# Designing a nanobody against quinol monooxygenase YgiN

The target is quinol monooxygenase YgiN from Rubritalea: MHVVATIIAKPESIDLVESELKKFIAPTLKEEGCIAYDLHRDNNNPATFVFYEEWSSKDLLDKHLQSPHLTAGLAAMDGHLESVVVLELTKY

The starting nanobody, numbered sequentially rather than by an antibody scheme: QLQLVESGGGLVQAGGSLRLSCTASGSTGAMGWFRQGPGKEREFVAYITSSGGSTYYADSVKGRFTISRDNAKNTLYLQMNSLKSEDTAVYYCAALILYPNYRLVWGKGTRVTVSS

Modelled complex:
Amino acid sequence: MHVVATIIAKPESIDLVESELKKFIAPTLKEEGCIAYDLHRDNNNPATFVFYEEWSSKDLLDKHLQSPHLTAGLAAMDGHLESVVVLELTKY
Amino acid sequence: QLQLVESGGGLVQAGGSLRLSCTASGSTGAMGWFRQGPGKEREFVAYITSSGGSTYYADSVKGRFTISRDNAKNTLYLQMNSLKSEDTAVYYCAALILYPNYRLVWGKGTRVTVSS
Repeated sequence: MHVVATIIAKPESIDLVESELKKFIAPTLKEEGCIAYDLHRDNNNPATFVFYEEWSSKDLLDKHLQSPHLTAGLAAMDGHLESVVVLELTKY
Repeated sequence: QLQLVESGGGLVQAGGSLRLSCTASGSTGAMGWFRQGPGKEREFVAYITSSGGSTYYADSVKGRFTISRDNAKNTLYLQMNSLKSEDTAVYYCAALILYPNYRLVWGKGTRVTVSS
């Protein structure tokens, strides 16, 4: 299954959010069911970050979303985010 | 709107025990405890998955603290044994919400003071 996660940082917090999001990459790539986990920034909106992801199942995605390393990152970014939206996608 | 209410904080002697509770106003994903000591940044203490099947602890509390949850009561617990003065902090309950925005919701905290 494919996932797009959009993270919008508060303008004063772009560098902190970028740093925290980069920390997700290595532990996530080691998780069961992670096929792809690619972090991007919108070149025209530096506060907007996007993960392009692929997971082998919804159960393993749900485990990832509730993982200690993601939860730790959310705690570290508390007060620094406008939104985090996770889209679970069906490919045509 | 999800609300989290902690209870069980107080003054306890070093070596003693204390049990914290956190009641959620509705269903949550994973839940955890964080703490903020005097002059320190908020730090991770313990975390439990939504099903209760997996638990995680900070190294400083392993073997002394036990996290658990009762999903029928929407309640999170932290059993704290062999308390040390460095455990003195405000303890915050946190709960994960997946939709519409992926975020942590925080309680107001409960104060734990460990006297020597």

All structures and effects on binding described here are computed predictions, not laboratory measurements.

## Trial 1: Position 102

Changing the binder's tyrosine 102 to phenylalanine decreases predicted affinity. Both rings rest against target Leu65, Leu70, Leu74, Val84 and Val86, but phenylalanine lacks the hydroxyl that hydrogen-bonds to the Leu65 backbone. Contacts around target Gln66 also rearrange. The hydroxyl probably anchors the ring in this hydrophobic patch, and the starting design stays.

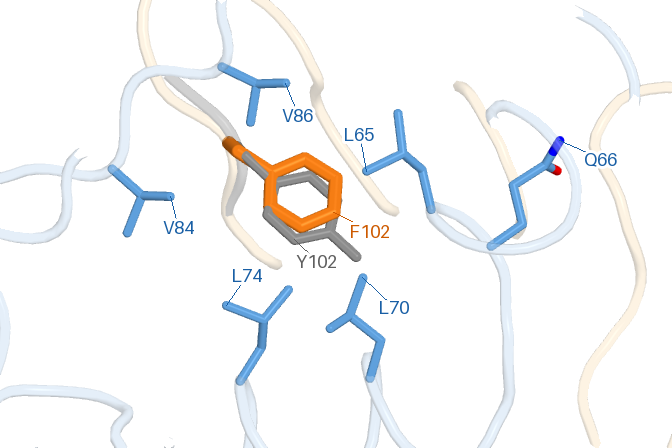
Tyrosine 102 (gray) to phenylalanine (orange), with target Leu65, Gln66, Leu70, Leu74, Val84 and Val86 in blue. These views use one predicted model apiece and draw its polar contacts as dashes; some don't hold up in repeat predictions, and the text doesn't count them.

## Trial 2: Positions 29 and 104

With glycine 29 to asparagine and leucine 104 to threonine, computed binding goes down sharply. Binder Gly29 only grazes target Gln66, whereas Leu104 lies against the target's helical Thr71, Leu74 and Ala75. The variant cannot be placed reliably. A smaller, polar threonine may suit that helix poorly, though either change could be responsible.

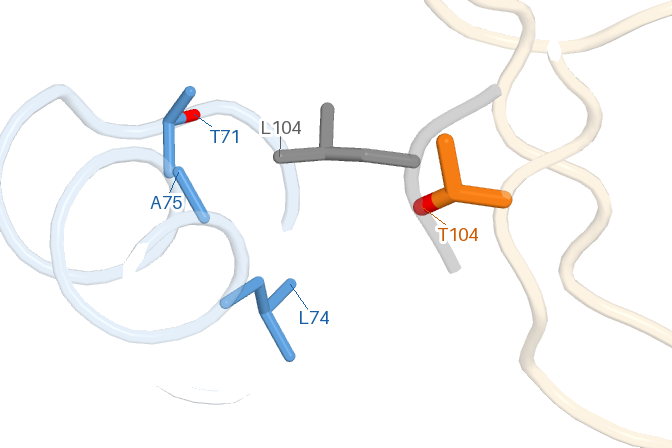
Leucine 104 to threonine, beside target Thr71, Leu74 and Ala75.

## Trial 3: Position 50

Serine 50 to tyrosine leaves predicted affinity about the same and is not kept. The serine's hydrogen bond to target Gln66 gives way to a glancing contact, while binder Leu98 settles against target Leu65. The loss and gain may offset each other.

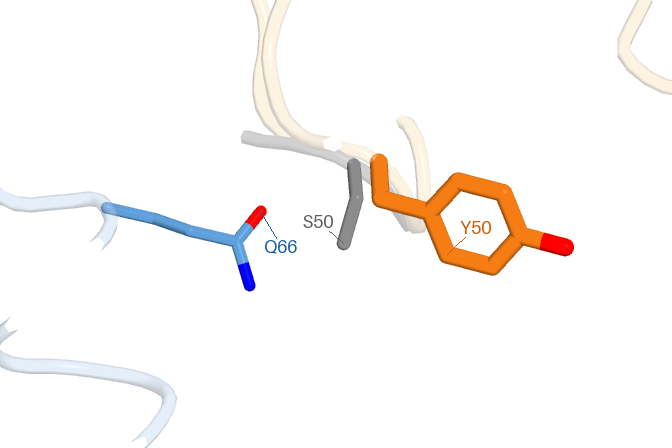
Serine 50 to tyrosine, near target Gln66.

## Trial 4: Position 104

Leucine 104 to isoleucine makes a poorer predicted binder. The side chain still meets target Leu74 and Ala75 but loses Thr71. Isoleucine has the same atoms as leucine and branches closer to the backbone, so shape appears to matter here.

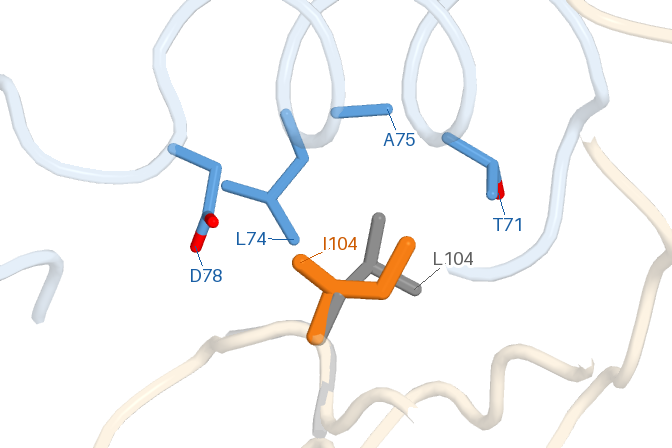
Leucine 104 to isoleucine, with target Thr71, Leu74, Ala75 and Asp78.

## Trial 5: Positions 101 and 102

Together, asparagine 101 to phenylalanine and tyrosine 102 to leucine are predicted to diminish binding. Binder Phe101 leans on target Val85, in a strand the asparagine only skims. Binder Leu102, however, loses target Leu65 and Leu70, including the hydrogen bond to Leu65. That loss plausibly outweighs the gain.

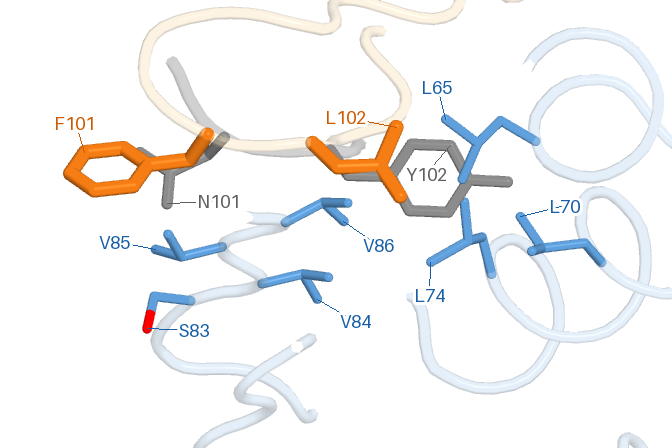
Asparagine 101 to phenylalanine and tyrosine 102 to leucine, with target Leu65, Leu70, Leu74 and Ser83 through Val86.

## Trial 6: Positions 47 and 99

Tyrosine 47 to phenylalanine plus tyrosine 99 to lysine greatly decreases predicted affinity. Beforehand, binder Tyr47 hydrogen-bonds to target Thr71 and the Gln66 backbone, and binder Tyr99 to target Glu88. Removing both hydroxyls may be the cause. Lysine could in principle pair with glutamate, but there is no dependable model of this complex to check.

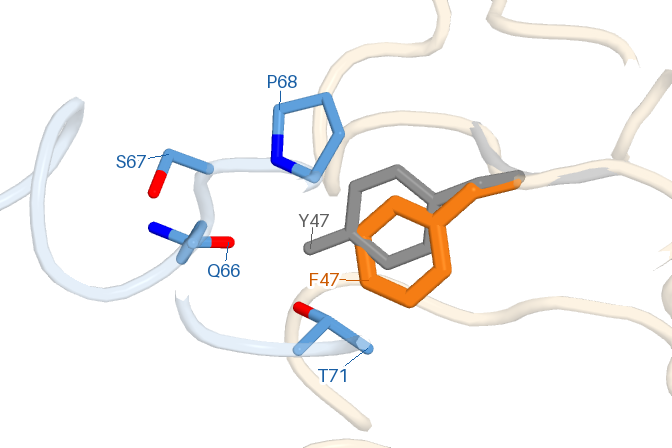
Tyrosine 47 to phenylalanine, overlaid on the earlier design's pose, with target Gln66, Ser67, Pro68 and Thr71.

## Trial 7: Positions 56 and 104

Combining tyrosine 56 to serine with leucine 104 to methionine gives a far poorer predicted binder, whose placement is uncertain. Binder Tyr56 normally covers target Pro68, and Leu104 meets target Thr71, Leu74 and Ala75. Serine may be too short and methionine too flexible, but their effects cannot be separated.

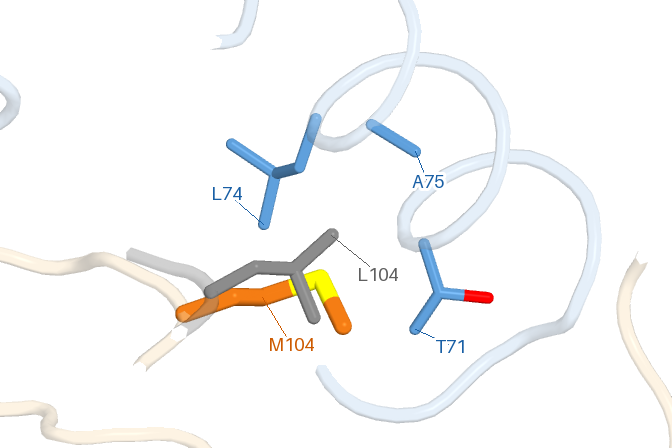
Leucine 104 to methionine, beside target Thr71, Leu74 and Ala75.

## Trial 8: Positions 102 and 104

After tyrosine 102 to phenylalanine and leucine 104 to arginine, computed binding goes down steeply, and no trustworthy complex emerges. Phenylalanine alone costs less in trial 1, which suggests that arginine adds to the damage. Its long, charged side chain is an unlikely partner for the target's nonpolar Leu74 and Ala75.

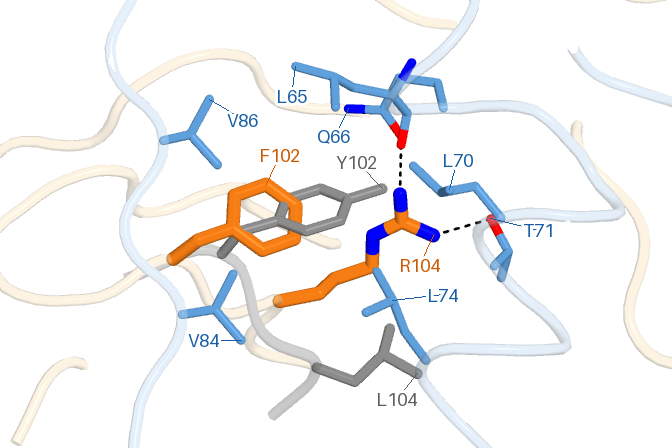
Tyrosine 102 to phenylalanine and leucine 104 to arginine, with target residues including Leu65, Thr71, Leu74 and Val84.

## Trial 9: Positions 29 and 49

Glycine 29 to aspartate and threonine 49 to asparagine are together predicted to boost binding, and this becomes the best design so far. Position 29 brushes target Gln66 before and after, and position 49, previously without steady contact, now does too. Binder Ser50 gains a backbone hydrogen bond to that glutamine, and binder Leu98 meets target Leu65. The benefit may therefore be indirect, and neither change can claim it alone.

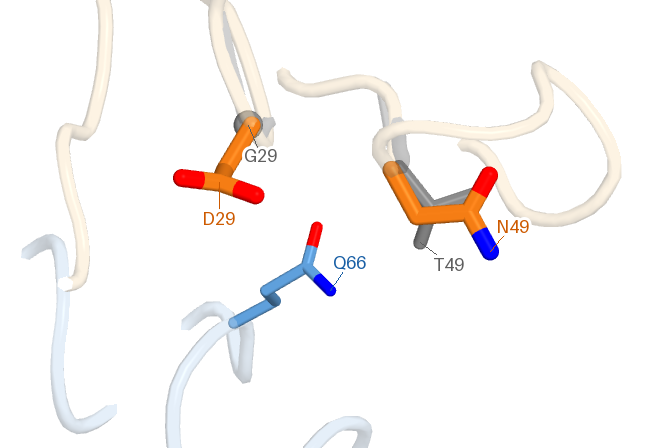
Glycine 29 to aspartate and threonine 49 to asparagine, near target Gln66.

## Trial 10: Positions 29 and 98

With aspartate 29 to serine and leucine 98 to glycine, predicted affinity decreases greatly, and the binding geometry is unresolved. Binder Asp29 hardly reaches the target, but Leu98 rests on target Leu65 and Gln66. Glycine removes that side chain and may loosen the loop, although the serine could contribute too.

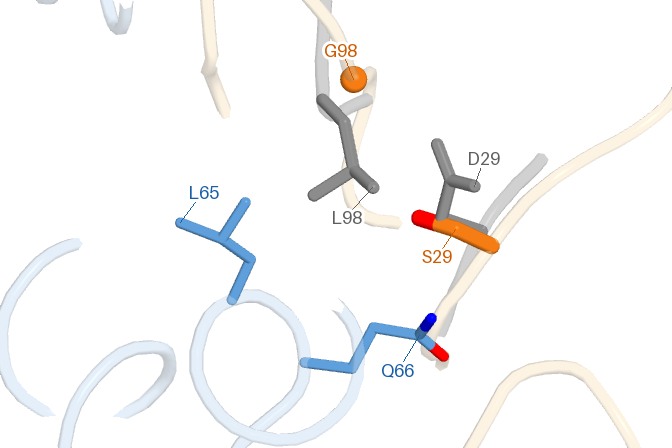
Aspartate 29 to serine and leucine 98 to glycine, with target Leu65 and Gln66.

## Trial 11: Position 100

Proline 100 to tyrosine makes a much poorer predicted binder. Neither residue does more than skim the target strand around Val85. Yet binder Ser50 loses its hydrogen bonds to target Gln66, and binder Tyr99 comes away from target Val86. Proline restricts the backbone, so it probably holds the loop in a shape that supports other contacts.

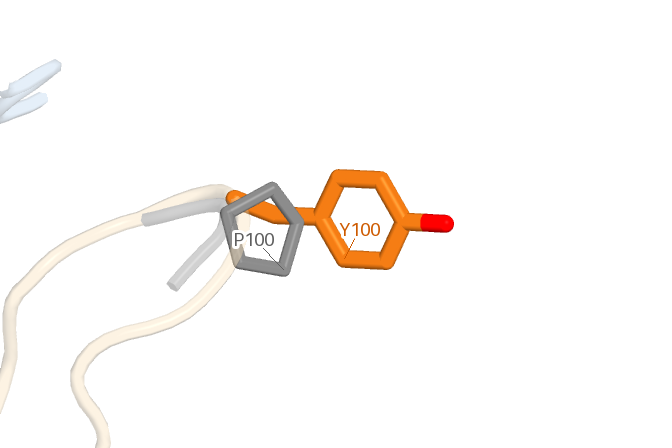
Proline 100 to tyrosine, with no target residue near enough to draw.

## Trial 12: Positions 101 and 102

Under asparagine 101 to glutamine and tyrosine 102 to leucine, computed binding goes down. In the best design so far, Asn101 hydrogen-bonds to the backbone of target Val84; glutamine trades this for contact with Val85. Binder Leu102 loses target Leu65, Leu70 and Val86, and binder Tyr99 also leaves Val86. Thinner coverage of the hydrophobic patch is a likely cause.

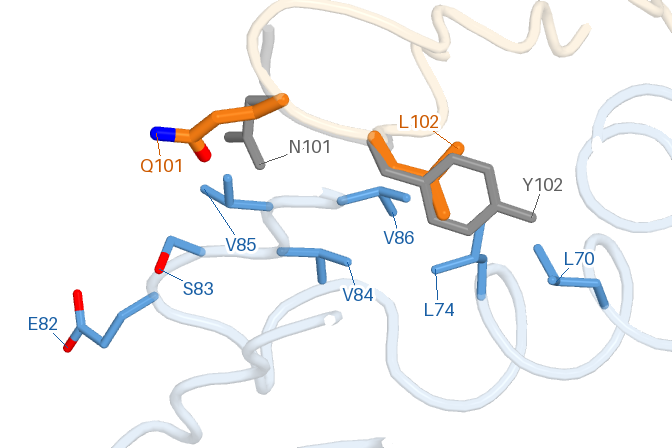
Asparagine 101 to glutamine and tyrosine 102 to leucine, with target Leu70, Leu74 and Glu82 through Val86.

## Trial 13: Position 47

Changing tyrosine 47 to glutamine increases predicted affinity, and the change is carried forward. Glutamine keeps the hydrogen bonds to target Thr71 and the Gln66 backbone while shedding the ring's packing against Gln66, Ser67 and Pro68. Binder Leu96 gains contact with target Thr71, and binder Asn101 loses its bond to target Val84. A slimmer polar side chain seems to satisfy the same partners with an easier fit.

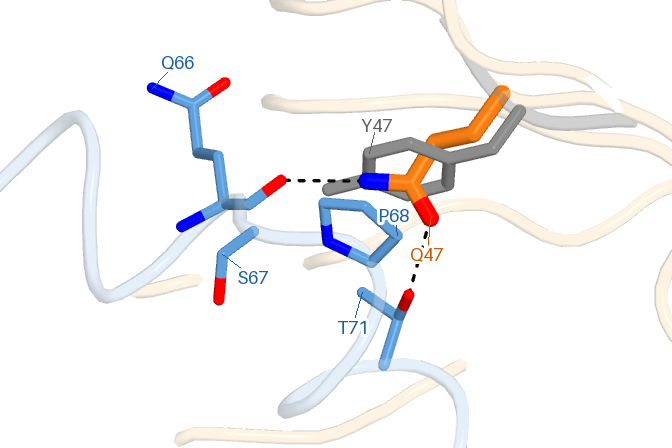
Tyrosine 47 to glutamine, with target Gln66, Ser67, Pro68 and Thr71.

## Trial 14: Positions 53 and 98

With glycine 53 to serine and leucine 98 to threonine, computed binding goes up, so both join the best design so far. Position 53 has no lasting target contact either way. Binder Thr98 merely grazes target Leu65, where leucine lay against Leu65 and Gln66, and binder Leu96 loses target Thr71. The contacts do not explain this gain.

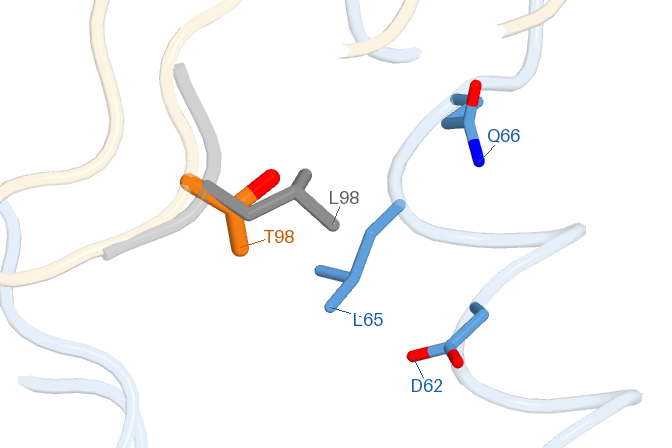
Leucine 98 to threonine, near target Asp62, Leu65 and Gln66.

## Trial 15: Position 102

Tyrosine 102 to leucine, now on its own, is predicted to diminish binding. The main-chain hydrogen bond with target Val84 survives, but the bond to Leu65 and the packing against Leu65 and Leu70 disappear. Binder Tyr99 also loses packing against target Val86 and Glu88. Leucine appears too short to span the patch from strand to helix.

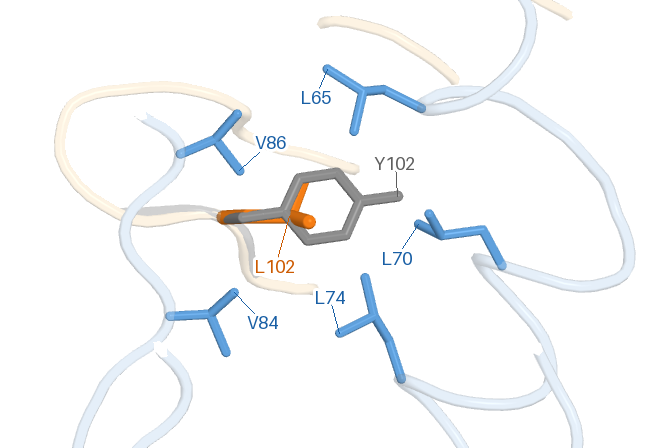
Tyrosine 102 to leucine, among target Leu65, Leu70, Leu74, Val84 and Val86.

## Trial 16: Position 47

Reverting glutamine 47 to tyrosine sharply decreases predicted affinity. This time the tyrosine bonds to target Thr71 but misses the Gln66 backbone. Although binder Leu104 regains target Thr71, binder Tyr99 loses target Val86 and Glu88, hydrogen bond included. The bulkier ring may shift the binder away from the strand.

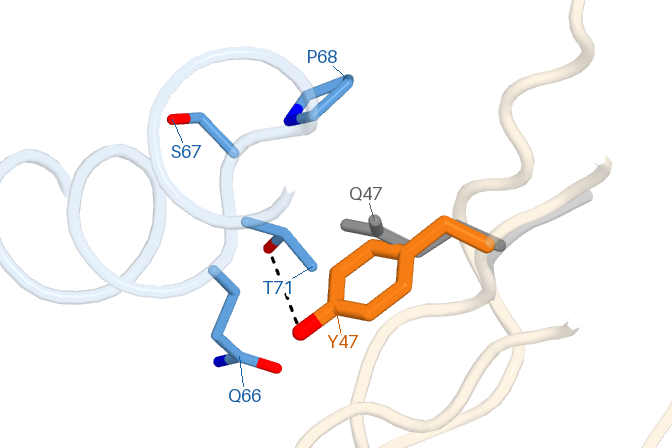
Glutamine 47 to tyrosine, with target Gln66, Ser67, Pro68 and Thr71.

## Trial 17: Positions 47 and 102

Glutamine 47 to serine with tyrosine 102 to phenylalanine yields a poorer predicted binder. The serine bonds to target Gln66 but loses Thr71, while the phenylalanine loses target Leu70 and the bond to Leu65. Binder Phe34 and Phe44 gain packing, but Ala30 and Ser50 give up their hydrogen bonds to target Gln66. Since phenylalanine is already unfavorable alone, serine's share is unclear.

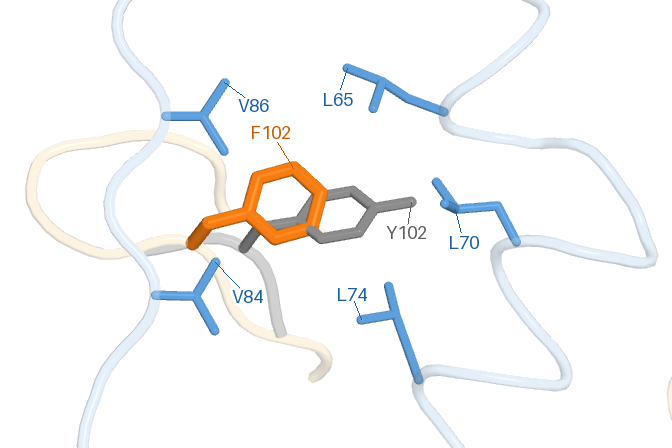
Tyrosine 102 to phenylalanine, among target Leu65, Leu70, Leu74, Val84 and Val86.

## Trial 18: Positions 47 and 50

Glutamine 47 to alanine and serine 50 to threonine send computed binding far down, leaving no reliable model of the complex. Both original residues hydrogen-bond to target Gln66, and the binder's glutamine also to target Thr71. Alanine's side chain cannot make such bonds, and threonine's extra methyl may crowd the site.

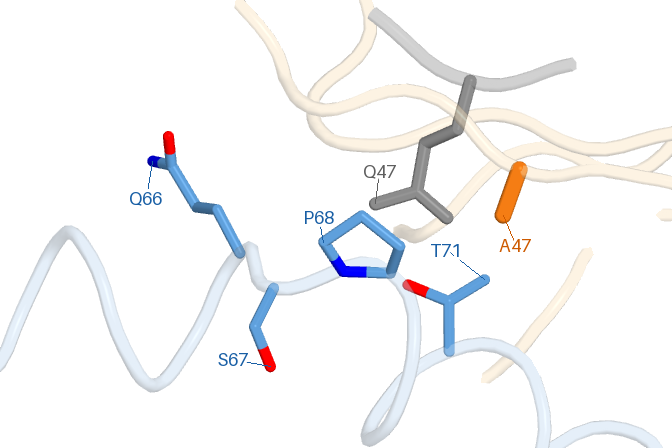
Glutamine 47 to alanine, with target Gln66, Ser67, Pro68 and Thr71.

## What the target wants from a binder

The best design overall comes from trial 14 and is a far better predicted binder than the start, with a confidently modelled interface. It carries Asp29, Gln47, Asn49, Ser53 and Thr98: QLQLVESGGGLVQAGGSLRLSCTASGSTDAMGWFRQGPGKEREFVAQINSSGSSTYYADSVKGRFTISRDNAKNTLYLQMNSLKSEDTAVYYCAALITYPNYRLVWGKGTRVTVSS

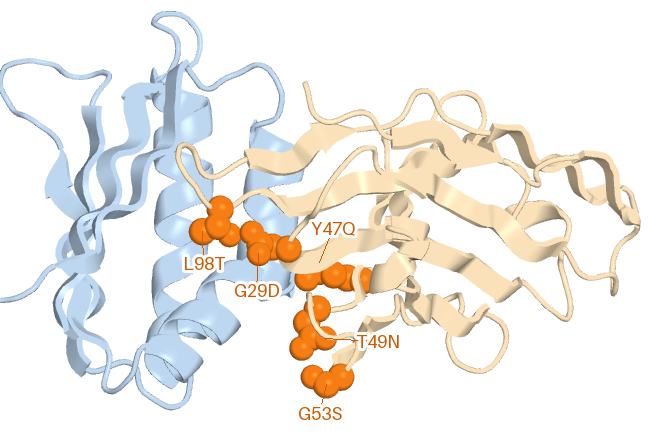
The final complex, with the target pale blue, the binder pale orange and the changed side chains as orange spheres.

The predictions favor tyrosine at binder position 102, where the ring spans a hydrophobic patch and the hydroxyl reaches the backbone of target Leu65. At 104 they favor leucine, against target Leu74 and Ala75. At 47 they favor glutamine, a slender polar bridge between target Gln66 and Thr71.

Around these, binder Ala30, Ser50 and Leu96 engage target Gln66. The binder's aromatic residues complete the interface: Tyr56 on target Pro68, Phe34 and Trp106 on Ala75, and Tyr99 on Val86 and Glu88, though none is tested alone. Binder Asp29 with Asn49, and Ser53 with Thr98, are supported only as pairs.

The predictions argue against shortening Tyr102 or removing its hydroxyl, altering the shape or polarity of Leu104, returning a bulky tyrosine to 47, and exchanging the rigid Pro100 for tyrosine.